Designing a minibinder for a GXWXG domain-containing protein

The target is a GXWXG domain-containing protein from Actinomycetes.

Target sequence: MSTRERFDELRSAVAPTPAQLDELWSDLEVATVEDMLGHWAGGDFAMEHPASALLEKIKWHGKWFDGPLDVSPIVVRSDDGGIEANAAAAGGGAASVWSVEFRGESTATMVYDAMGVFDHFKKVDGDTVVGIMNGKLEPVFGTNDLYYFWLEREK

Starting binder sequence: MKIEEDEYIKVTKESLQEILKSLGVSHKIAENDKTMSNFWDNIKLVGSMTLELSDGRYLHLTKDEDGDIYAELKKE

This is the structural model for those sequences.
Amino acid sequence: MSTRERFDELRSAVAPTPAQLDELWSDLEVATVEDMLGHWAGGDFAMEHPASALLEKIKWHGKWFDGPLDVSPIVVRSDDGGIEANAAAAGGGAASVWSVEFRGESTATMVYDAMGVFDHFKKVDGDTVVGIMNGKLEPVFGTNDLYYFWLEREK
Amino acid sequence: MKIEEDEYIKVTKESLQEILKSLGVSHKIAENDKTMSNFWDNIKLVGSMTLELSDGRYLHLTKDEDGDIYAELKKE
């Protein structure tokens, strides 16, 4: 089964576990900083994690990587149907993207300016990535459990 | 404080803040003490971070086994 097929299966699964997602993660290609540039729409896996409810509440749409030091980590749908960056939801700042070693691999990692939170990325393909949110998560979400999500490149 | 190409130096939060400003990479990160402290804590947590600068050089930030943080500026 290809990594794409495994990703699609987990994205549609009811309550995928961290172990299932980590098995997929281990087989994905690392993402470079260049791979992450562009605009992305996001979603998650149907896991029990407080970030899911929070992101739904703020109408999280995705992330914009307009440059390595110019990242909008929380782009939301507004009430008038537009899409806009929301710095307040990101702790009052934006983000940058770096190459960071995680689980023995150097991969693109988004680092929030104003929070001790960072997202590691690996590629399903050129238009789809899996993200793992890591860091000091308890102050923000009430748990240190990792949060798994995906991004699809917007056209 | 400035860092020269191929220099490998031990940094403090304050000297790294000066390095980031001198490299022009730090407008949001080193803007105030809160964001700089957050960035410093993130380095300690992840242990290794690398940024490709707009001029093609790389800023490497690493934590050694004693917990000391080093900065290195390289072409690769």

Every structure and binding outcome here is a prediction from computed models of the complex, not a measurement.

1. If we swap in N38S, T50S and L61F together, does the binder hold onto the target any differently? Prediction: yes, it loses much of its hold. In the starting design, binder Asn38 hydrogen-bonds to the target backbone at Tyr112, Asp113, Met115 and Gly116. Binder Thr50 pairs backbones with target Ser99, and binder Leu61 rests against target Trp98. The variant cannot be placed reliably, so we cannot tell which swap is responsible. The starting design remains our working design.

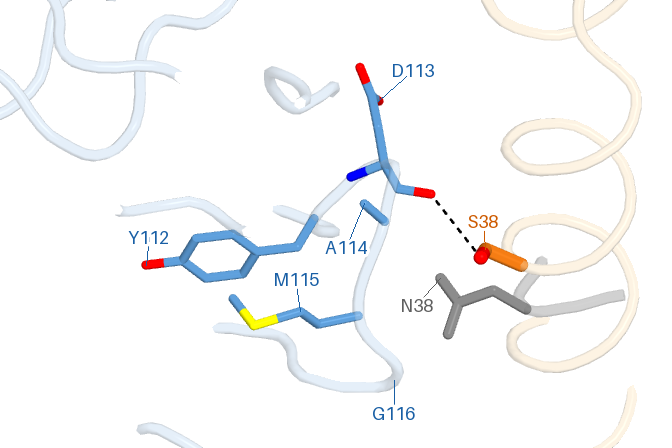
N38S beside target Tyr112 through Gly116, with the old side chain gray, the new one orange and target residues blue. The close-ups each come from a single predicted structure, whose polar contacts are dashed; the text follows the consensus of the predictions, so the two can differ.

2. Does M49I reduce binding to the target? Prediction: yes, it reduces it, and Met49 stays. On the binder's second strand, isoleucine meets target Trp98 and Val100 just as methionine does. The losses are elsewhere: binder Asn38 gives up its contact with target Met115 and its hydrogen bond to Gly116, and binder Leu61 leaves target Trp98. A side chain branched close to the backbone may seat the binder less well than flexible methionine.

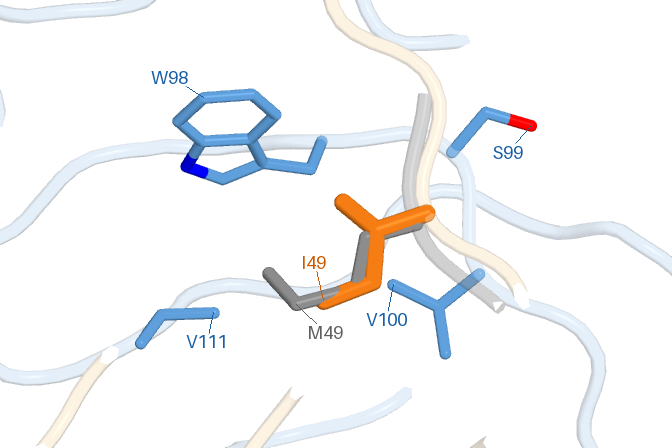
M49I with target Trp98, Ser99, Val100 and Val111.

3. What should we expect of T50S alone, relative to the working design? Prediction: likely improved binding, so Ser50 is carried forward. This position on the binder's second strand hydrogen-bonds to target Ser99 through its backbone, both before and after losing a methyl group. The contacts do not explain the gain. The result does suggest that the first variant's trouble involves N38S, L61F or both.

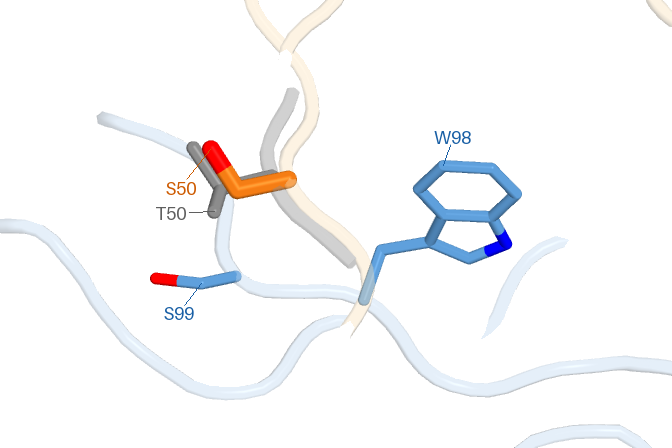
T50S beside target Trp98 and Ser99.

4. How would we characterise binding with K34T, S48H and L51V? Prediction: impaired, and the swaps are dropped. Binder position 34, in the second helix, loses a faint contact with target Gly91, while His48 only grazes target Ser99 through Glu101, as serine does. Binder Val51 keeps target Trp98 but, unlike leucine, misses Leu69, and binder Ile29 also comes off Trp98. Thinner cover over these hydrophobic residues is a plausible cause, though no swap is tested alone.

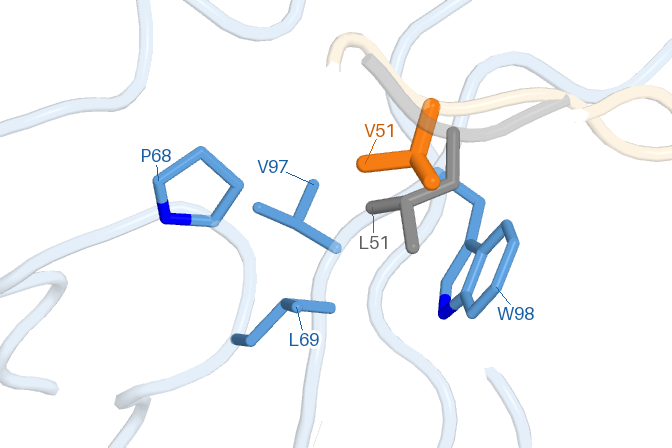
L51V with target Pro68, Leu69, Val97 and Trp98.

5. With G47K swapped in, does the binder's hold change? Prediction: yes, it holds on better, and Lys47 joins the working design. Glycine in this binder loop has no lasting contact, whereas lysine lies against target Glu101. Their opposite charges may help, although no salt bridge is modelled between them. The binder's second helix also engages further: Asp41 forms a salt bridge with target Lys136, Asn42 meets target Phe118, and Leu45 reaches target Gly135.

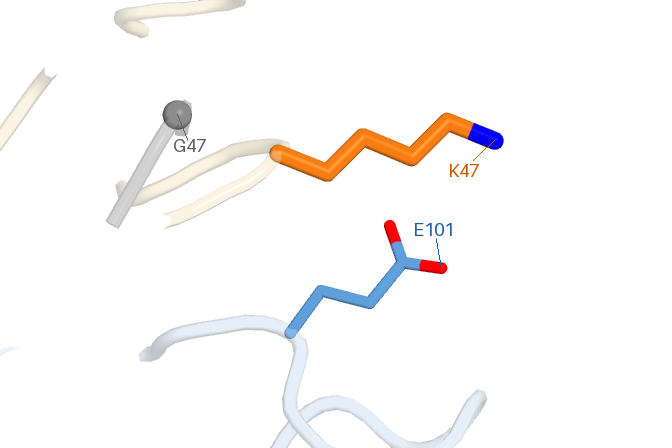
G47K beside target Glu101.

6. Does K47Y weaken binding? Prediction: yes, it weakens it, so we keep lysine. Binder Tyr47 merely brushes target Glu101, and a new contact between binder Asn42 and target Gly116 does not make up the difference. With glycine and tyrosine both behind lysine, we can infer that a long, flexible, positive side chain suits this acidic neighbour.

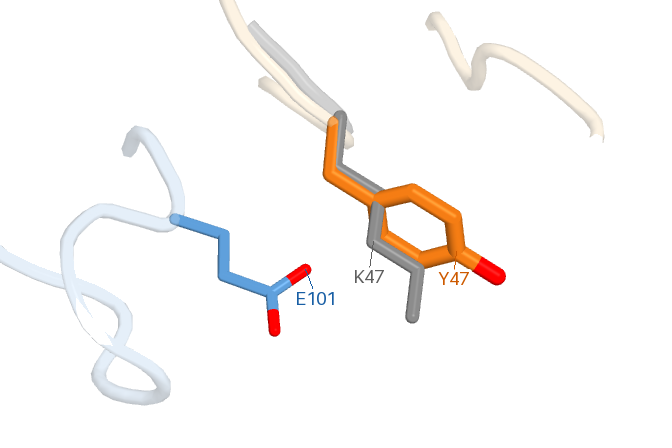
K47Y beside target Glu101.

7. Where do L45I and L51T leave us, relative to the working design? Prediction: binding is likely much impaired, and neither is kept. In the binder's second helix, Ile45 retains target Phe118 and Lys136 but loses Gly135. On its second strand, Thr51 keeps target Trp98 and hydrogen-bonds to the Val97 backbone, but gives up Leu69. Binder Asp41 also loses its salt bridge to target Lys136, and binder Ser48 its backbone pairing with target Glu101. The new hydrogen bond seems too little to offset these losses.

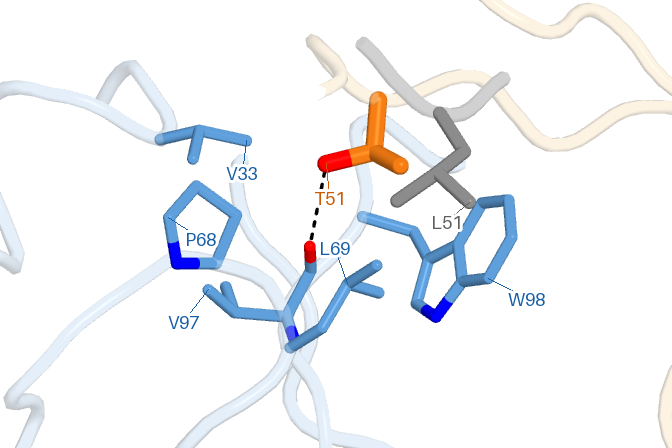
L51T with target Pro68, Leu69, Val97 and Trp98.

8. What is the binding outcome of I29E? Prediction: severely impaired binding, so Ile29 stays. In its binder loop, isoleucine covers target Leu69 and Trp98. Glutamate abandons both and brings a negative charge close to target Asp113. Binder Asn38 also loses its hydrogen bonds to the backbone of target Tyr112 and Met115. Lost hydrophobic cover and charge repulsion probably both contribute here.

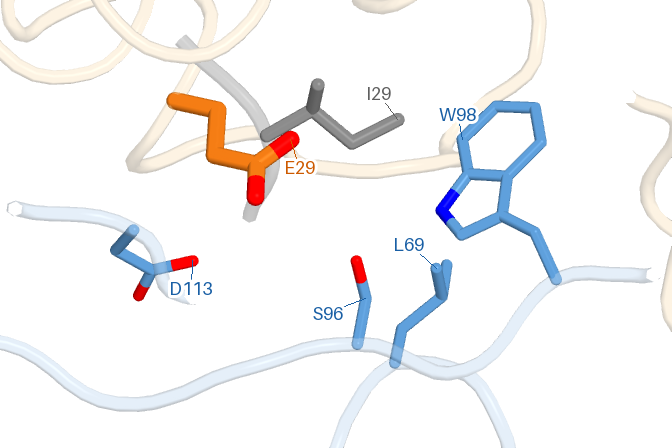
I29E with target Leu69, Ser96, Trp98 and Asp113.

9. If we swap in M49T, does the binder hold on any differently? Prediction: yes, its hold falls sharply, and the swap is discarded. Binder Met49 lies across target Trp98 and Val100, but with threonine the model finds no dependable arrangement to inspect. Threonine is branched like isoleucine, yet smaller and more polar, so the two results suggest a need for methionine's reach and nonpolar character.

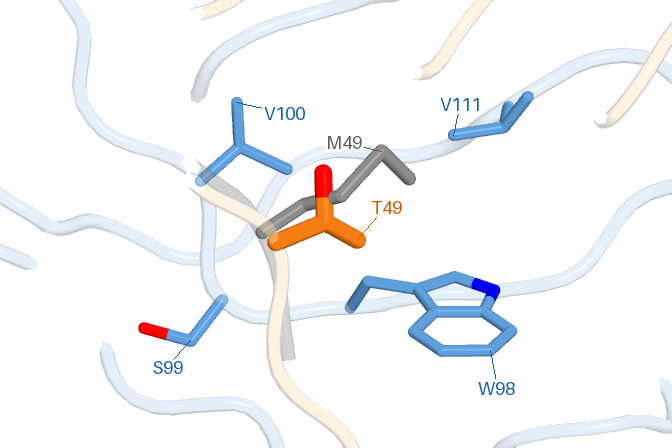
M49T with target Trp98, Ser99, Val100 and Val111.

10. Does L45Y cost the binder any affinity? Prediction: yes, affinity drops, and Leu45 remains. Binder Tyr45 still meets target Phe118 and Gly135 but loses leucine's contact with Lys136, while binder Asn42 picks up target Gly116. An aromatic ring might seem a natural partner for phenylalanine, but it may be too bulky or rigid to fit against Phe118 and Lys136 together.

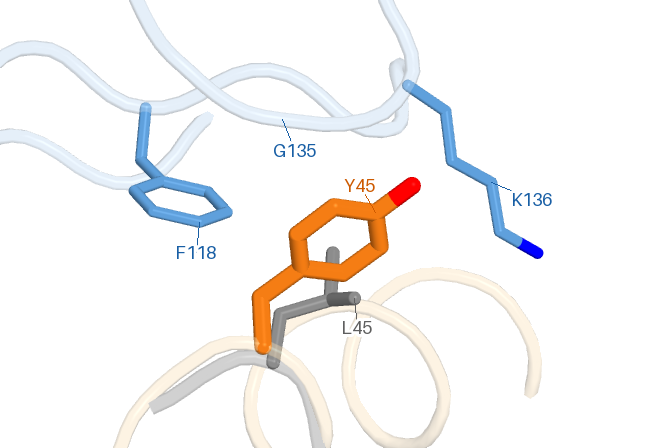
L45Y with target Phe118, Gly135 and Lys136.

11. How should L45Q with L51Q compare with the working design? Prediction: likely improved binding, and both are carried forward. Binder Gln45 keeps target Phe118 and Lys136, loses Gly135, and hydrogen-bonds to the Gly116 backbone. Binder Gln51 keeps target Leu69 and Trp98, adds Pro68, and hydrogen-bonds to the backbone of Pro68 and Val97. Elsewhere, binder Asn42 bonds to the target Met115 backbone, binder Leu59 takes over from Leu61 against target Trp98, and the salt bridge from binder Asp41 disappears. Glutamine seems long enough to preserve much of leucine's packing while its amide reaches the backbone, though the swaps share the credit.

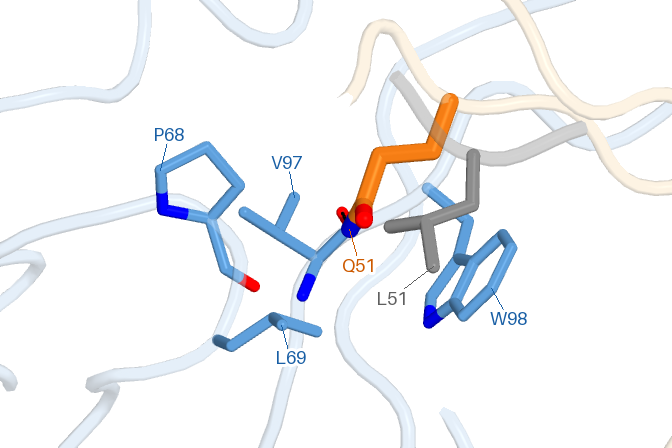
L51Q with target Pro68, Leu69, Val97 and Trp98.

12. How would we describe binding with S26V? Prediction: essentially unchanged, so the working design keeps Ser26. Serine in this binder loop skims target Leu69, and valine makes fuller contact with it. The nonpolar pairing is chemically sensible, but an added contact need not bring a predicted gain.

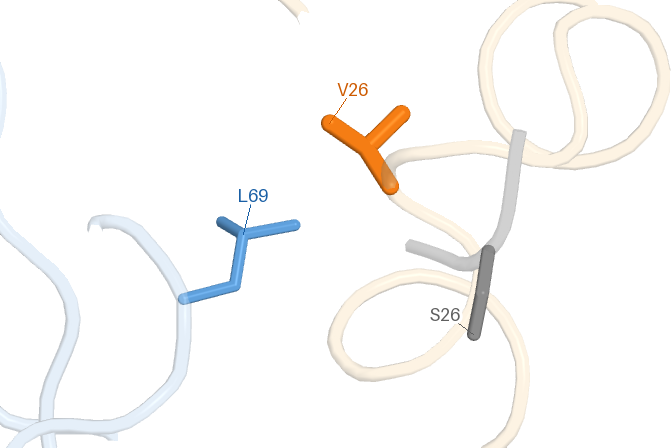
S26V beside target Leu69, with the old binder laid onto the new pose.

13. Does swapping in H27Y alter the binder's grip? Prediction: not really; it is about the same as before, and His27 stays. In the same binder loop, histidine leans on target Leu69, while tyrosine finds no consistent partner. Histidine's contact therefore appears to contribute little in this design.

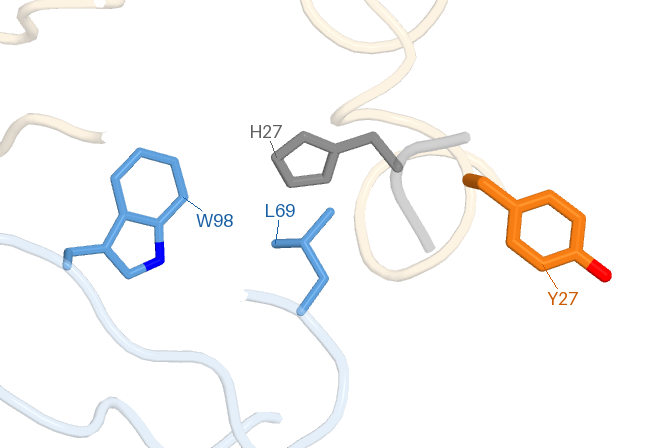
H27Y with target Leu69 and Trp98.

14. Does L61I reduce binding? Prediction: no, binding holds at about the same level, and we stay with Leu61. On the binder's third strand, this position now only grazes target Trp98, with either side chain. Binder Lys28 gains a hydrogen bond to the target Ala95 backbone without evident benefit. A conservative swap at the margin of the interface seems to matter little.

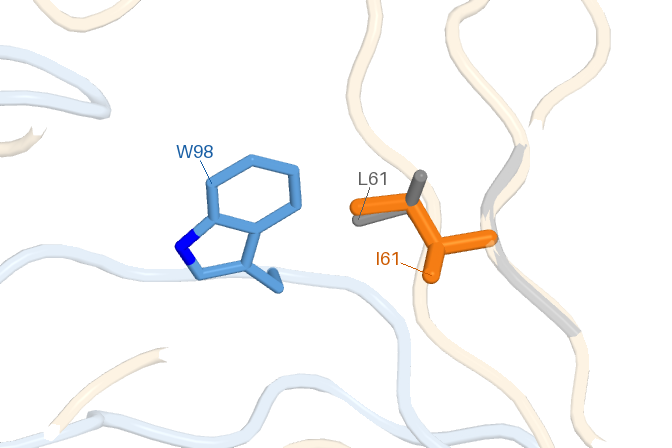
L61I beside target Trp98.

15. What do we expect from K28I, Q45Y and M49E together? Prediction: binding likely far below the working design's, so all are dropped. The swaps replace binder Lys28, which hydrogen-bonds to the target Leu69 backbone, Gln45, which bonds to target Gly116, and Met49, which covers target Trp98 and Val100. No trustworthy complex emerges. A charge on that hydrophobic surface is a reasonable suspect, but so is Tyr45, given its earlier showing.

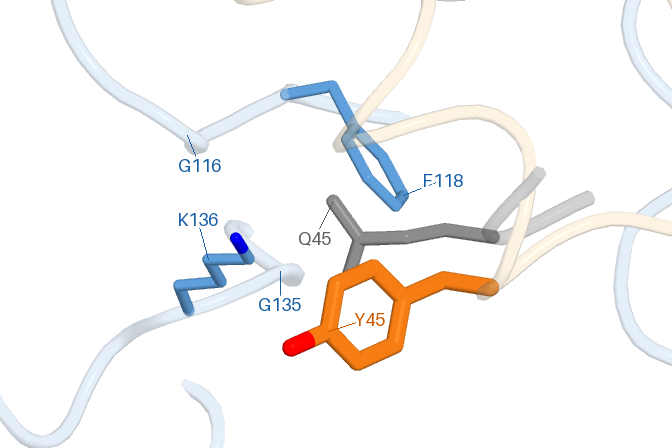
Q45Y with target Gly116, Phe118, Gly135 and Lys136.

16. What becomes of binding with K28H and F39V? Prediction: it is impaired, and neither swap is adopted. Binder His28 trades lysine's bond to the target Leu69 backbone for contact with that residue and a hydrogen bond to target Asp113. In the binder's second helix, Val39 falls short of target Trp98, which phenylalanine reaches. Binder Leu61 replaces Leu59 at Trp98, and binder Gln51 leaves target Pro68. Losing the aromatic contact may be the main cost, but F39V is not tested separately.

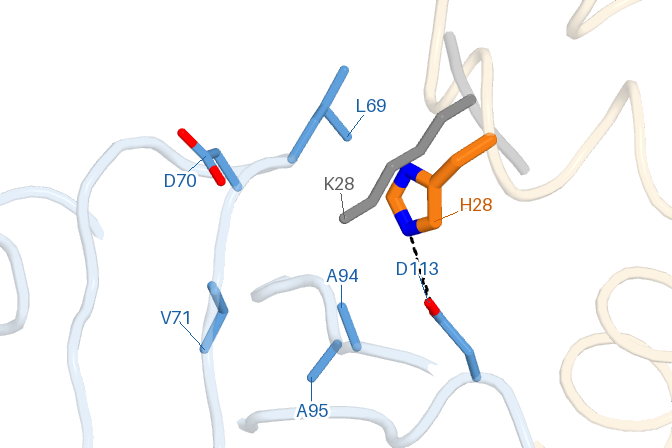
K28H with target Leu69, Asp70, Ala94 and Asp113.

17. If we swap in H27F, I29D and T35F, is the hold any different? Prediction: yes, the binder holds on better, and all enter the working design. Binder Phe27 extends from target Leu69 to Ser96 and Trp98, a surface that Ile29 by now only brushes. Binder Asp29 meets target Gly93 and Asp113 and hydrogen-bonds to the Ala94 backbone. Binder Phe35 lies against target Asp113, as threonine does, and binder Lys28 gains a salt bridge with target Asp70. Why might aspartate be tolerated when glutamate is not, with both near a like charge? Perhaps its backbone bond compensates while Phe27 supplies the hydrophobic cover, though these effects cannot be separated.

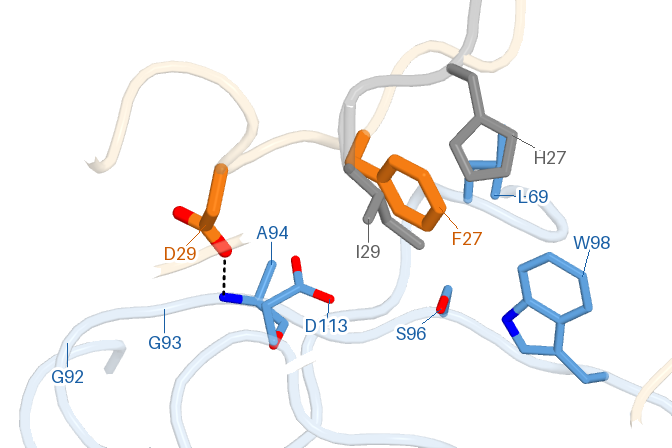
I29D and H27F with target Leu69, Gly93, Ala94, Ser96, Trp98 and Asp113, with the old binder laid onto the new pose.

18. Do S26M, K28R and M49F together reduce binding? Prediction: yes, greatly, and the working design stands. Binder Met26, like serine, hardly meets target Leu69. Binder Arg28 keeps the positive charge but loses lysine's contacts with target Asp70 and Ala94, including the salt bridge. Binder Phe49 retains target Trp98 and Val100 and adds Val111, yet binder Phe27 leaves Trp98 and Asp29 lets go of target Gly93 and Ala94. The loop's disengagement may explain the decline, whether arginine or the bulkier Phe49 sets it off.

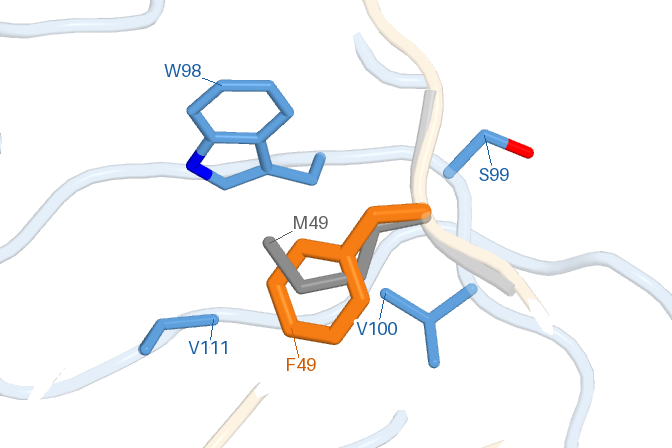
M49F with target Trp98, Ser99, Val100 and Val111.

The best design overall is variant 17, which carries H27F, I29D, T35F, L45Q, G47K, T50S and L51Q. It has a confidently modelled interface and is predicted to bind far better than the starting design.

Final binder sequence: MKIEEDEYIKVTKESLQEILKSLGVSFKDAENDKFMSNFWDNIKQVKSMSQELSDGRYLHLTKDEDGDIYAELKKE

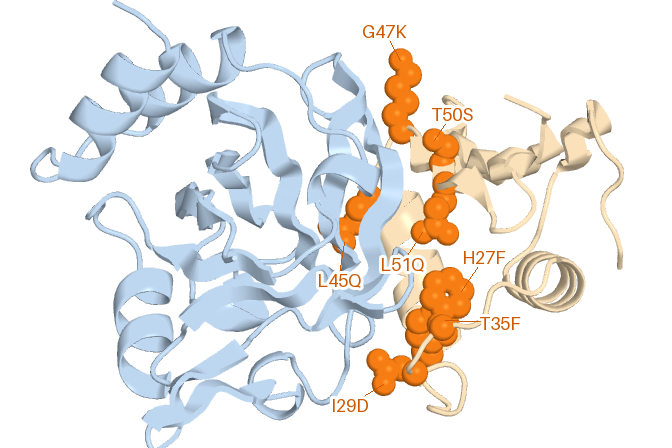
The whole final complex, with the target pale blue, the binder pale orange and side chains that differ from the start shown as orange spheres.

So what does this target want from a binder? The predictions favor hydrophobic cover over target Leu69, Trp98, Val100 and Phe118, supplied by binder Val25, Phe27, Phe39, Val46, Met49 and Leu59. Flexible, unbranched methionine is preferred at 49, which sits between binder Ser48 and Ser50 as they pair backbones with target Glu101 and Ser99.

Around that core, the predictions favor amide side chains that reach the target's backbone: binder Asn38, Asn42 and Gln45 along target Tyr112 to Gly116, and binder Gln51 at target Val97. They also favor lysine at binder positions 47 and 28, facing target Glu101 and Asp70. The support for the glutamines, Phe27, Lys28, Asp29 and Phe35 comes only from combined swaps and modelled contacts.

The predictions argue against isoleucine or threonine at binder position 49, tyrosine at 45 or 47, and an acid at 29 that strips hydrophobic cover without a replacement. Shortening the side chain at 39 or 51 is also suspect, while the swaps tried alone at 26 and 61 are predicted to make little difference.